A phenylalanine lies on the surface of arsenate reductase from Alphaproteobacteria, a greasy ring among mostly polar and charged neighbours. The nanobody followed here began with all three of its binding loops, the CDRs, touching that ring.

The target sequence: MINIYGLKNCDSCRKAIKWLNDNNHSYEFFDFKKNSITKDKIKEWLKVHGIDKILNKKSTTWRQLDQNLRDNYESDALTILENFPTLIKRPFWEINSKTLKTLEPGFLDEQKKYLEELKK

The starting nanobody: EVQLVESGGGVVQPGGSLRLSCAASGSISEANIVAWYRQAPGKQRELVALIFRFGSIISADSVKGRFTISRVNAKDTVYLQMNSLRPEDTALYYCYMVRLIDDDLPRYWGQGTLVTVSS

Co-folded model of the target and the binder:
Amino acid sequence: MINIYGLKNCDSCRKAIKWLNDNNHSYEFFDFKKNSITKDKIKEWLKVHGIDKILNKKSTTWRQLDQNLRDNYESDALTILENFPTLIKRPFWEINSKTLKTLEPGFLDEQKKYLEELKK
Amino acid sequence: EVQLVESGGGVVQPGGSLRLSCAASGSISEANIVAWYRQAPGKQRELVALIFRFGSIISADSVKGRFTISRVNAKDTVYLQMNSLRPEDTALYYCYMVRLIDDDLPRYWGQGTLVTVSS
């Protein structure tokens, strides 16, 4: 079971959802704005990928984030991501409710390839 | 647009206590950060204490153990309990709020309330 986390108005998320539909993948979409992500789940994500793979430093939210939070993002990672989910790179993936080191956030050819291999 | 109005400042002796209040003209339940900043004469504005929407707190090292920030969403009010006050705590204290709207972080500032700790 594929879980995809993101935002409905995010271009990469819309492309991913369209691709999943076009390729007959079964999935569930979780909107960060409508679904709070538990602290325990964010801890798991950080443990598997690390903050640098999860944190979207190219986002408008990051550029506008208070400087003291940006300066201390590594030590405050859990609190920052819990309170500002638009900082999480999207789409974010789980297979059977667990994130996988081999399935990094984003929607590039690497993710497409991995998801197709799961069907087989 | 949200307006923030601080109150509770005044003159107090060293070792004394004050409680600052910040009334918001709109709901604070969706504010991702509410905070207190201060600016002493001739100094840059600095963070005093910050409370996140889900309750986590960050405080400046200089006030840890003495100042406590809290938020009461039902009252649209933020508080700063200031204990064991020192002369170096003398400053203009500003209420601050940030909301995440889509990907943007609009910010709101109060006009400030003066705290004077006389030696």

Every structure and binding verdict here was computed, and none was checked by experiment. Numbering is sequential along each chain, with no antibody scheme. Mutations are always in the nanobody, and each variant was compared with the parent sequence, the best design up to that point.

## Leucine at 54

F54->L, in CDR2, left computed binding about level. Leucine rested against target E82 and N83 as phenylalanine had, and added a backbone hydrogen bond to N83. This contact did not appear to require an aromatic ring.

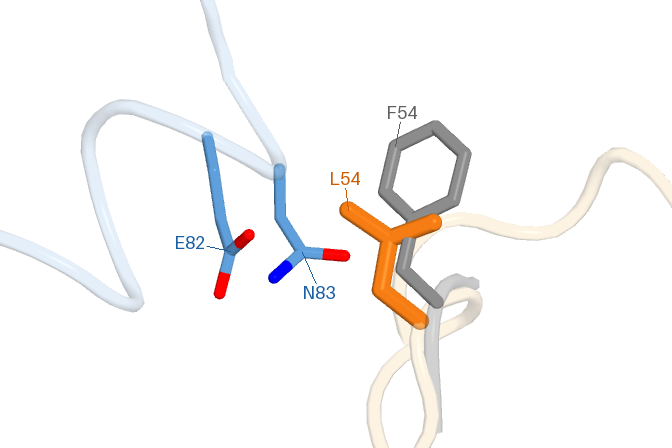
F54->L beside target E82 and N83, with the old side chain gray, the new one orange and target residues blue. The close-ups each come from a single predicted structure, whose polar contacts are dashed; the text follows the consensus of the predictions, so the two can differ.

## Asparagine at 52

F52->N, also in CDR2, scored far below the parent sequence. The phenylalanine had spanned target L69, T79, N83 and F84, of which asparagine kept only N83. Its new hydrogen bond to target E82 was probably poor compensation for so much lost nonpolar contact.

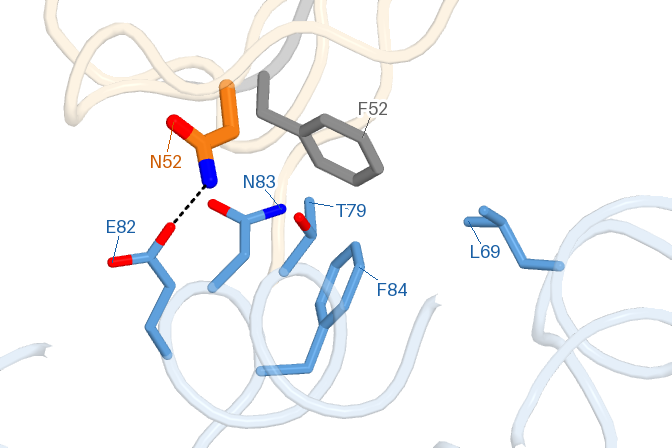
F52->N among target L69, T79, E82, N83 and F84.

## Glutamate at 103

With D103->E in CDR3, computed binding went up. Both acids hydrogen-bonded to target T61 through the backbone, but glutamate also formed a salt bridge with target R90 and lay against L7 and T86. Its extra methylene apparently supplied the reach. The mutation was carried forward.

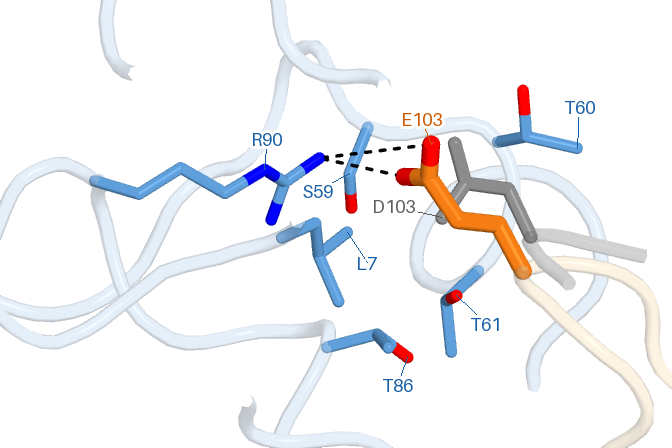
D103->E with target L7, T61, T86 and R90.

## Positions 56 and 104

S56->D + D104->N was superior by the score. In CDR2, serine had only grazed target T79, whereas aspartate hydrogen-bonded to it and paired with target K39, despite the like charge of target E82 nearby. In CDR3, N104 kept the hydrogen bond to target Q64 and nestled against it. Either change could have helped, and both joined the parent sequence.

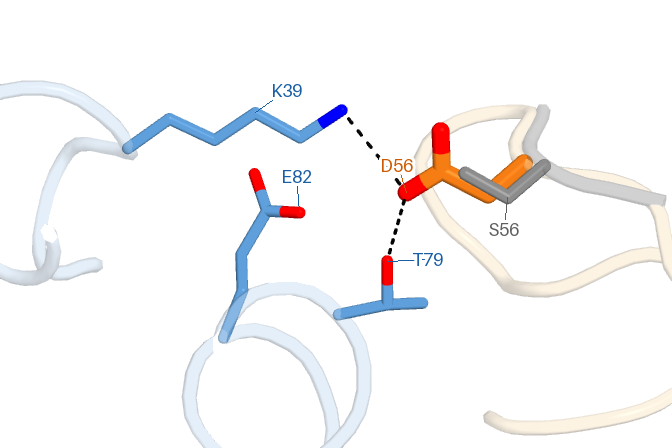
S56->D near target K39, T79 and E82.

## Two tyrosines and a valine

F54->Y + N104->Y + L105->V scored about the same as the parent sequence. Y54 still met target E82 and N83, while Y104 lost the hydrogen bond to target Q64. Valine at 105 held target T61 and Q64 but fell short of L65 and F84. Nanobody V98 gained contact with that ring, perhaps offsetting the loss. Nothing was kept.

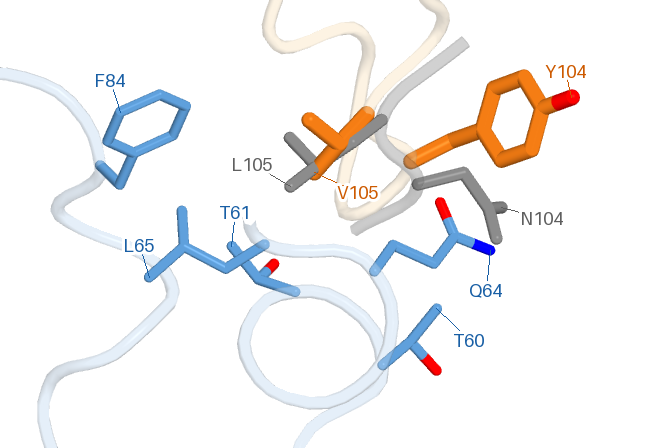
L105->V and N104->Y with target T61, Q64, L65 and F84.

## Positions 32, 96 and 105

N32->D + Y96->K + L105->F made a far poorer predicted binder. Previously, N32 in CDR1 had hydrogen-bonded to the backbone of target N83, Y96 in CDR3 had bonded to target D66, and L105 had sat among target T61, Q64, L65 and F84. The variant could not be placed reliably, so contacts could not show which mutation hurt.

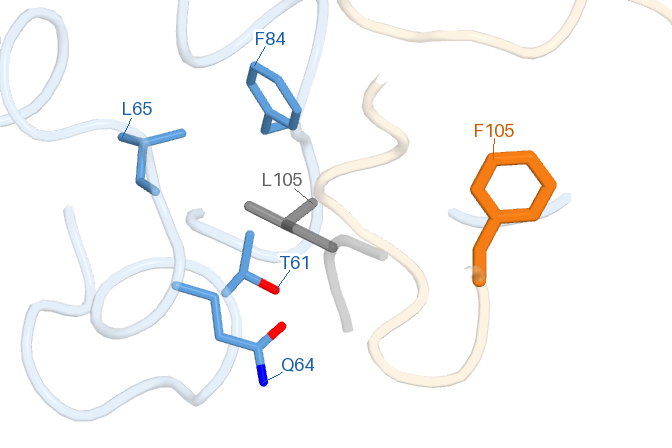
L105->F laid onto the parent's pose, beside target T61, Q64, L65 and F84.

## Positions 52, 103 and 104

F52->L + E103->M + N104->Y sent computed binding sharply down. L52 no longer reached target L69 or T79, uncharged M103 gave up the salt bridge to target R90, and Y104 left target Q64 for T60. Nanobody D56 also lost its bonds to target K39 and T79. Several of these losses may have added up.

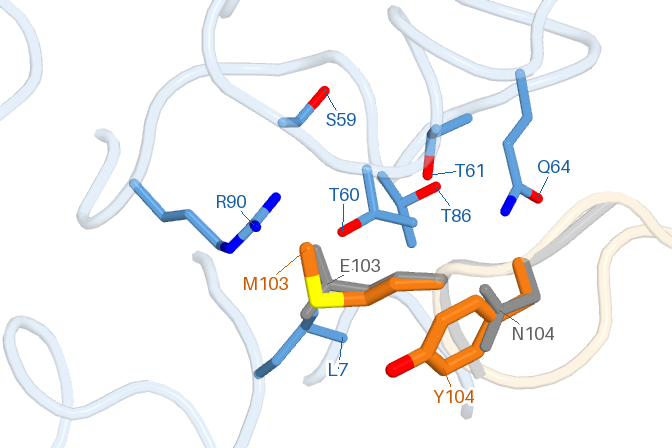
E103->M and N104->Y with target L7, T60, T61, Q64 and R90.

## Glutamine at 32

N32->Q made no real difference to the score and was not adopted at this step. The longer amide still hydrogen-bonded to the backbone of target N83 and leaned on F84, suggesting that either length could serve.

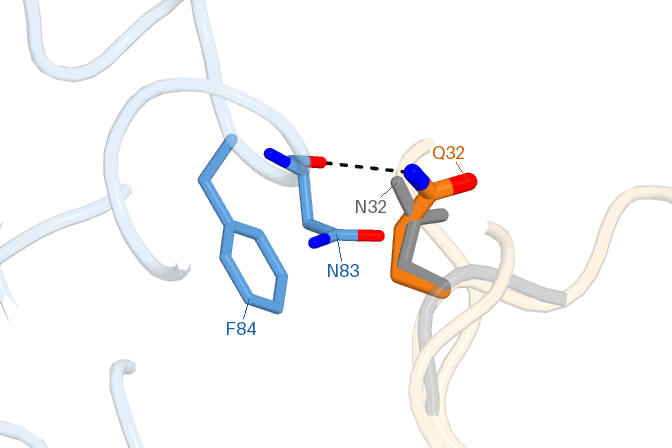
N32->Q next to target N83 and F84.

## Arginine at 105

L105->R was far inferior by the score. Leucine had tucked between target T61, Q64, L65 and F84, and with arginine no dependable binding arrangement emerged. A long, charged side chain probably fitted badly in this partly nonpolar hollow, where it would have to shed water.

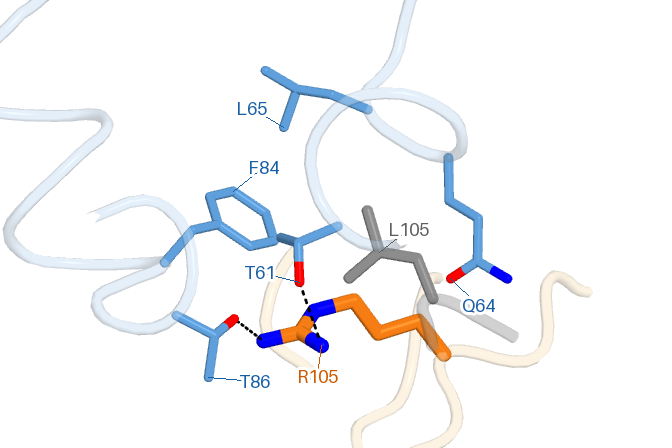
L105->R with target T61, Q64, L65, F84 and T86.

## Positions 29, 33 and 107

After S29->A + I33->V + R107->K, computed binding held steady. In CDR1, position 29 made no lasting contact either way, and valine touched target F84 as isoleucine had. In CDR3, lysine preserved arginine's salt bridge to target D66 and its hydrogen bond to the Q64 backbone. The parent sequence stayed as it was.

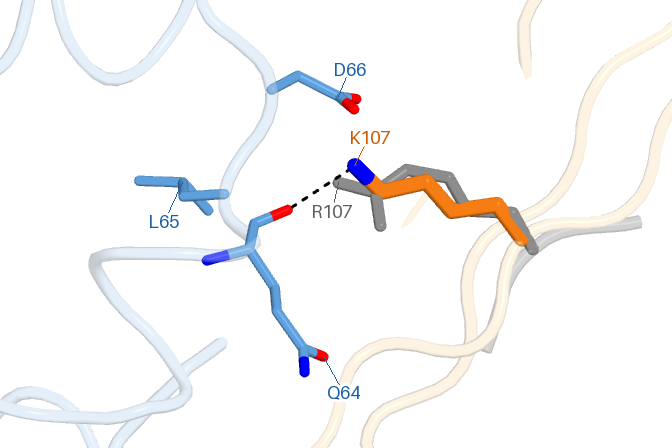
R107->K alongside target Q64, L65 and D66.

## Positions 104 and 107

N104->L + R107->M scored below the parent sequence. Leucine merely brushed target T60 and Q64, without asparagine's hydrogen bond. Methionine lost arginine's hold on target D66 and the Q64 backbone. This edge of the site seemed to prefer polar partners, though the two effects were not separated.

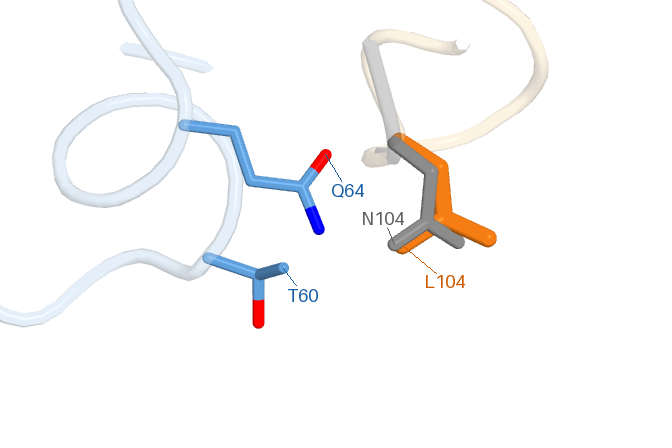
N104->L near target T60 and Q64.

## Tyrosine at 100

L100->Y in CDR3 was on a par with the parent sequence and was not kept. Leucine had touched target F84, while tyrosine also covered P85 and T86 and hydrogen-bonded to the latter. The contacts did not explain why this richer set brought no gain.

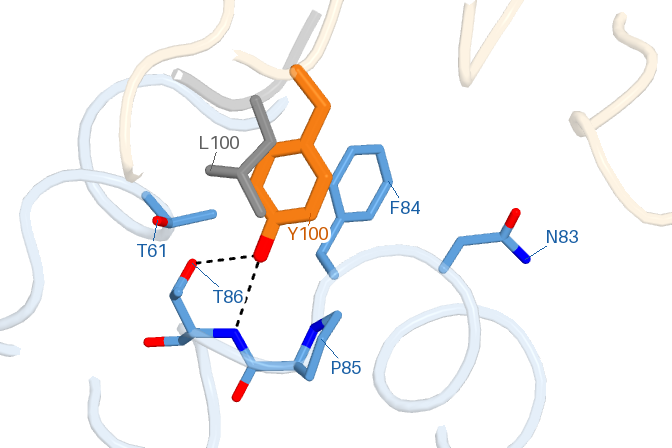
L100->Y with target F84, P85 and T86.

## Amides at 33 and 103

With I33->N + E103->Q, computed binding went down steeply, and the model found no trustworthy placement. I33 had offered target F84 a nonpolar surface, and E103 had offered target R90 a negative charge. An amide reproduces neither well, so either mutation, or both, could have been responsible.

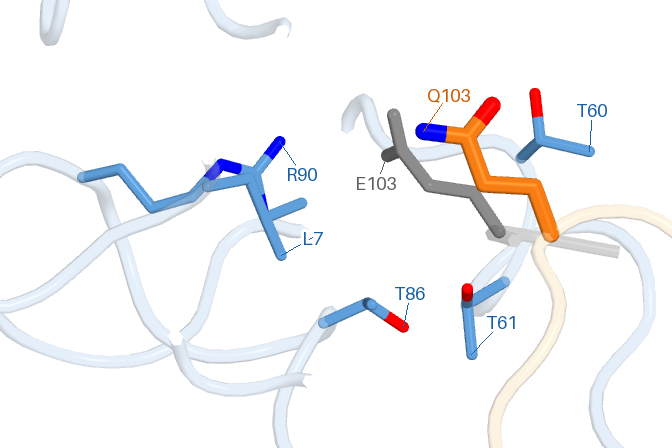
E103->Q with target L7, T61, T86 and R90.

## A glutamine and two lysines

N32->Q + I58->K + R107->K gave a better predicted binder. In CDR2, isoleucine had hardly reached target L69 and D76, whereas lysine formed a salt bridge with D76. Q32 and K107 retained their predecessors' contacts, and nanobody F52 regained contact with target F84. The new charge pair was a plausible contributor, but I58->K was never tried alone. All three mutations entered the parent sequence.

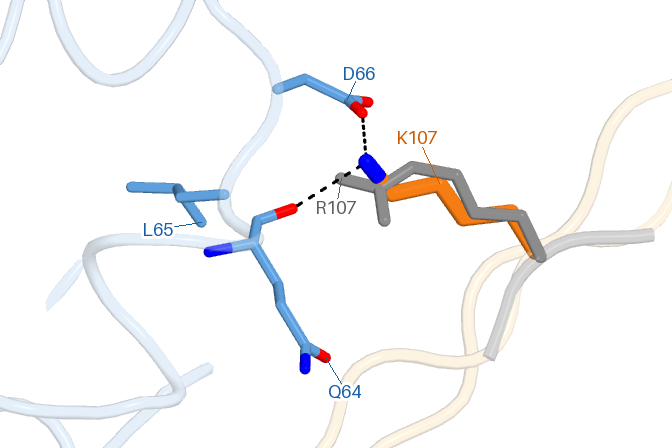
R107->K beside target Q64, L65 and D66.

## Positions 54 and 103

F54->D + E103->T was inferior by the score. D54 hydrogen-bonded to target N83, but lost the ring's contact with S36 and put a negative charge beside E82. T103 kept the backbone bonds to target T61 without the salt bridge to R90. Both repulsion and lost attraction may have counted.

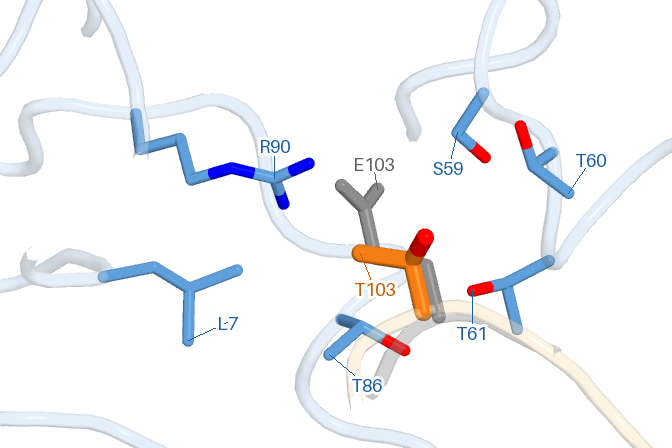
E103->T among target L7, T61, T86 and R90.

## Positions 52 and 54

F52->L + F54->Y yielded a poorer predicted binder. L52 touched target N83 but missed L69, T79 and F84, while Y54 stayed on target E82 and N83 and let go of S36. The shrunken footprint at 52 echoed F52->N, although this pair did not isolate it.

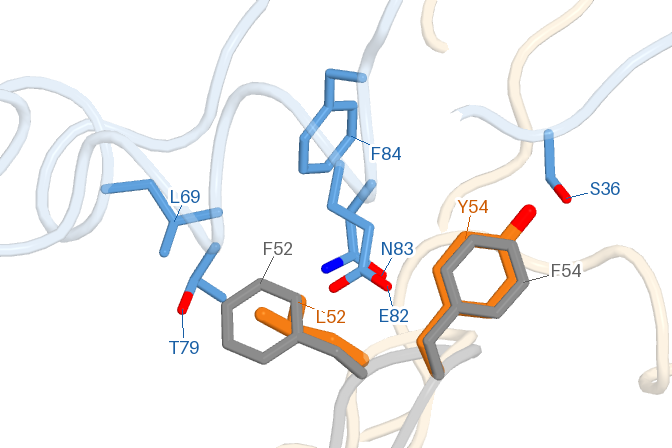
F52->L and F54->Y with target S36, L69, T79, E82, N83 and F84.

## Two histidines and a serine

F54->H + E103->H + L105->S scored far below the parent sequence. H54 retained most of the phenylalanine's contacts. H103, however, lost target L7, T86 and R90, and S105 left leucine's hollow by target L65 and F84 unfilled. Both kept their backbone hydrogen bonds, which suggests that these were not enough without the side chains.

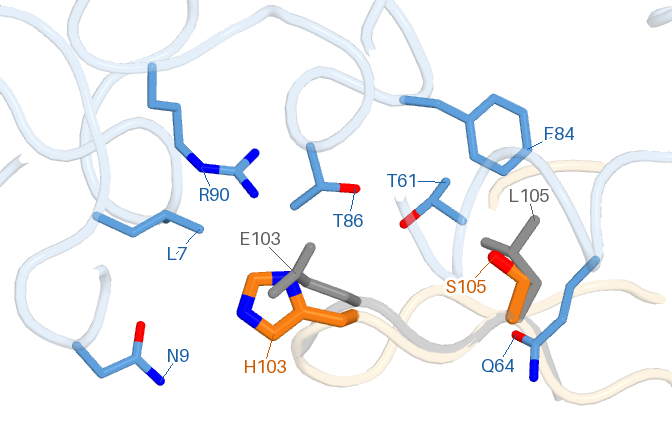
E103->H and L105->S with target L7, T61, Q64, F84, T86 and R90.

## Positions 34 and 102

V34->L + D102->G left the score essentially unchanged and was not retained. Neither residue at 34, in CDR1, engaged the target consistently. Glycine at 102, in CDR3, gave up a salt bridge to target K33, so that charge pair may have contributed little.

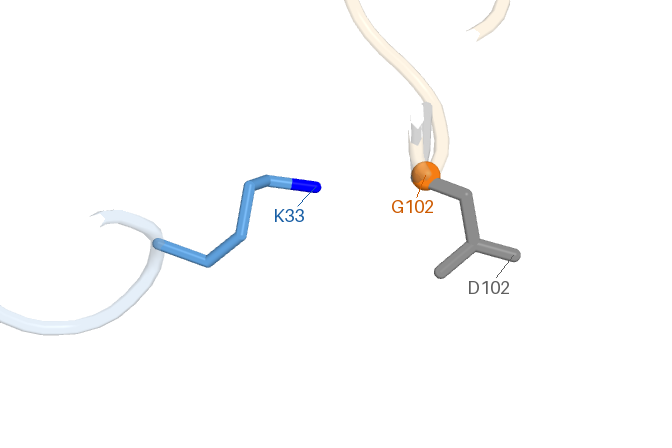
D102->G next to target K33.

## What the target wants

The best design, far superior to the start by the score, carried N32->Q + S56->D + I58->K + D103->E + D104->N + R107->K, and its interface was predicted with confidence.

Its sequence: EVQLVESGGGVVQPGGSLRLSCAASGSISEAQIVAWYRQAPGKQRELVALIFRFGDIKSADSVKGRFTISRVNAKDTVYLQMNSLRPEDTALYYCYMVRLIDENLPKYWGQGTLVTVSS

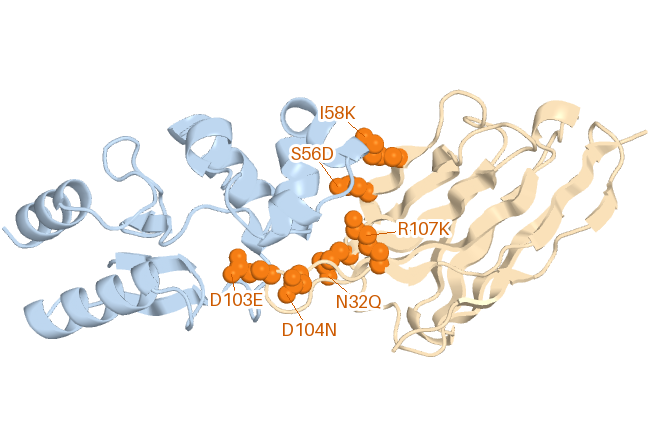
The final complex, with the target pale blue, the nanobody pale orange and side chains that differ from the start as orange spheres.

The predictions favored a nonpolar core around target F84: phenylalanine at nanobody position 52 and branched aliphatic side chains at 33 and 105. Around it they favored matched charges, most clearly a glutamate at 103 long enough to reach target R90. Combined mutations also supported an acid at 56 facing target K39, lysine at 58 facing target D76, lysine or arginine at 107 facing target D66, and an amide at 104 for target Q64. Either amide at 32 suited the backbone of target N83.

Nanobody positions 54, 100 and 102 allowed more freedom, although an acid at 54, beside target E82, looked risky. Above all, the predictions argued against shrinking the ring at 52, putting charged or polar side chains in the core, and removing the charge at 103.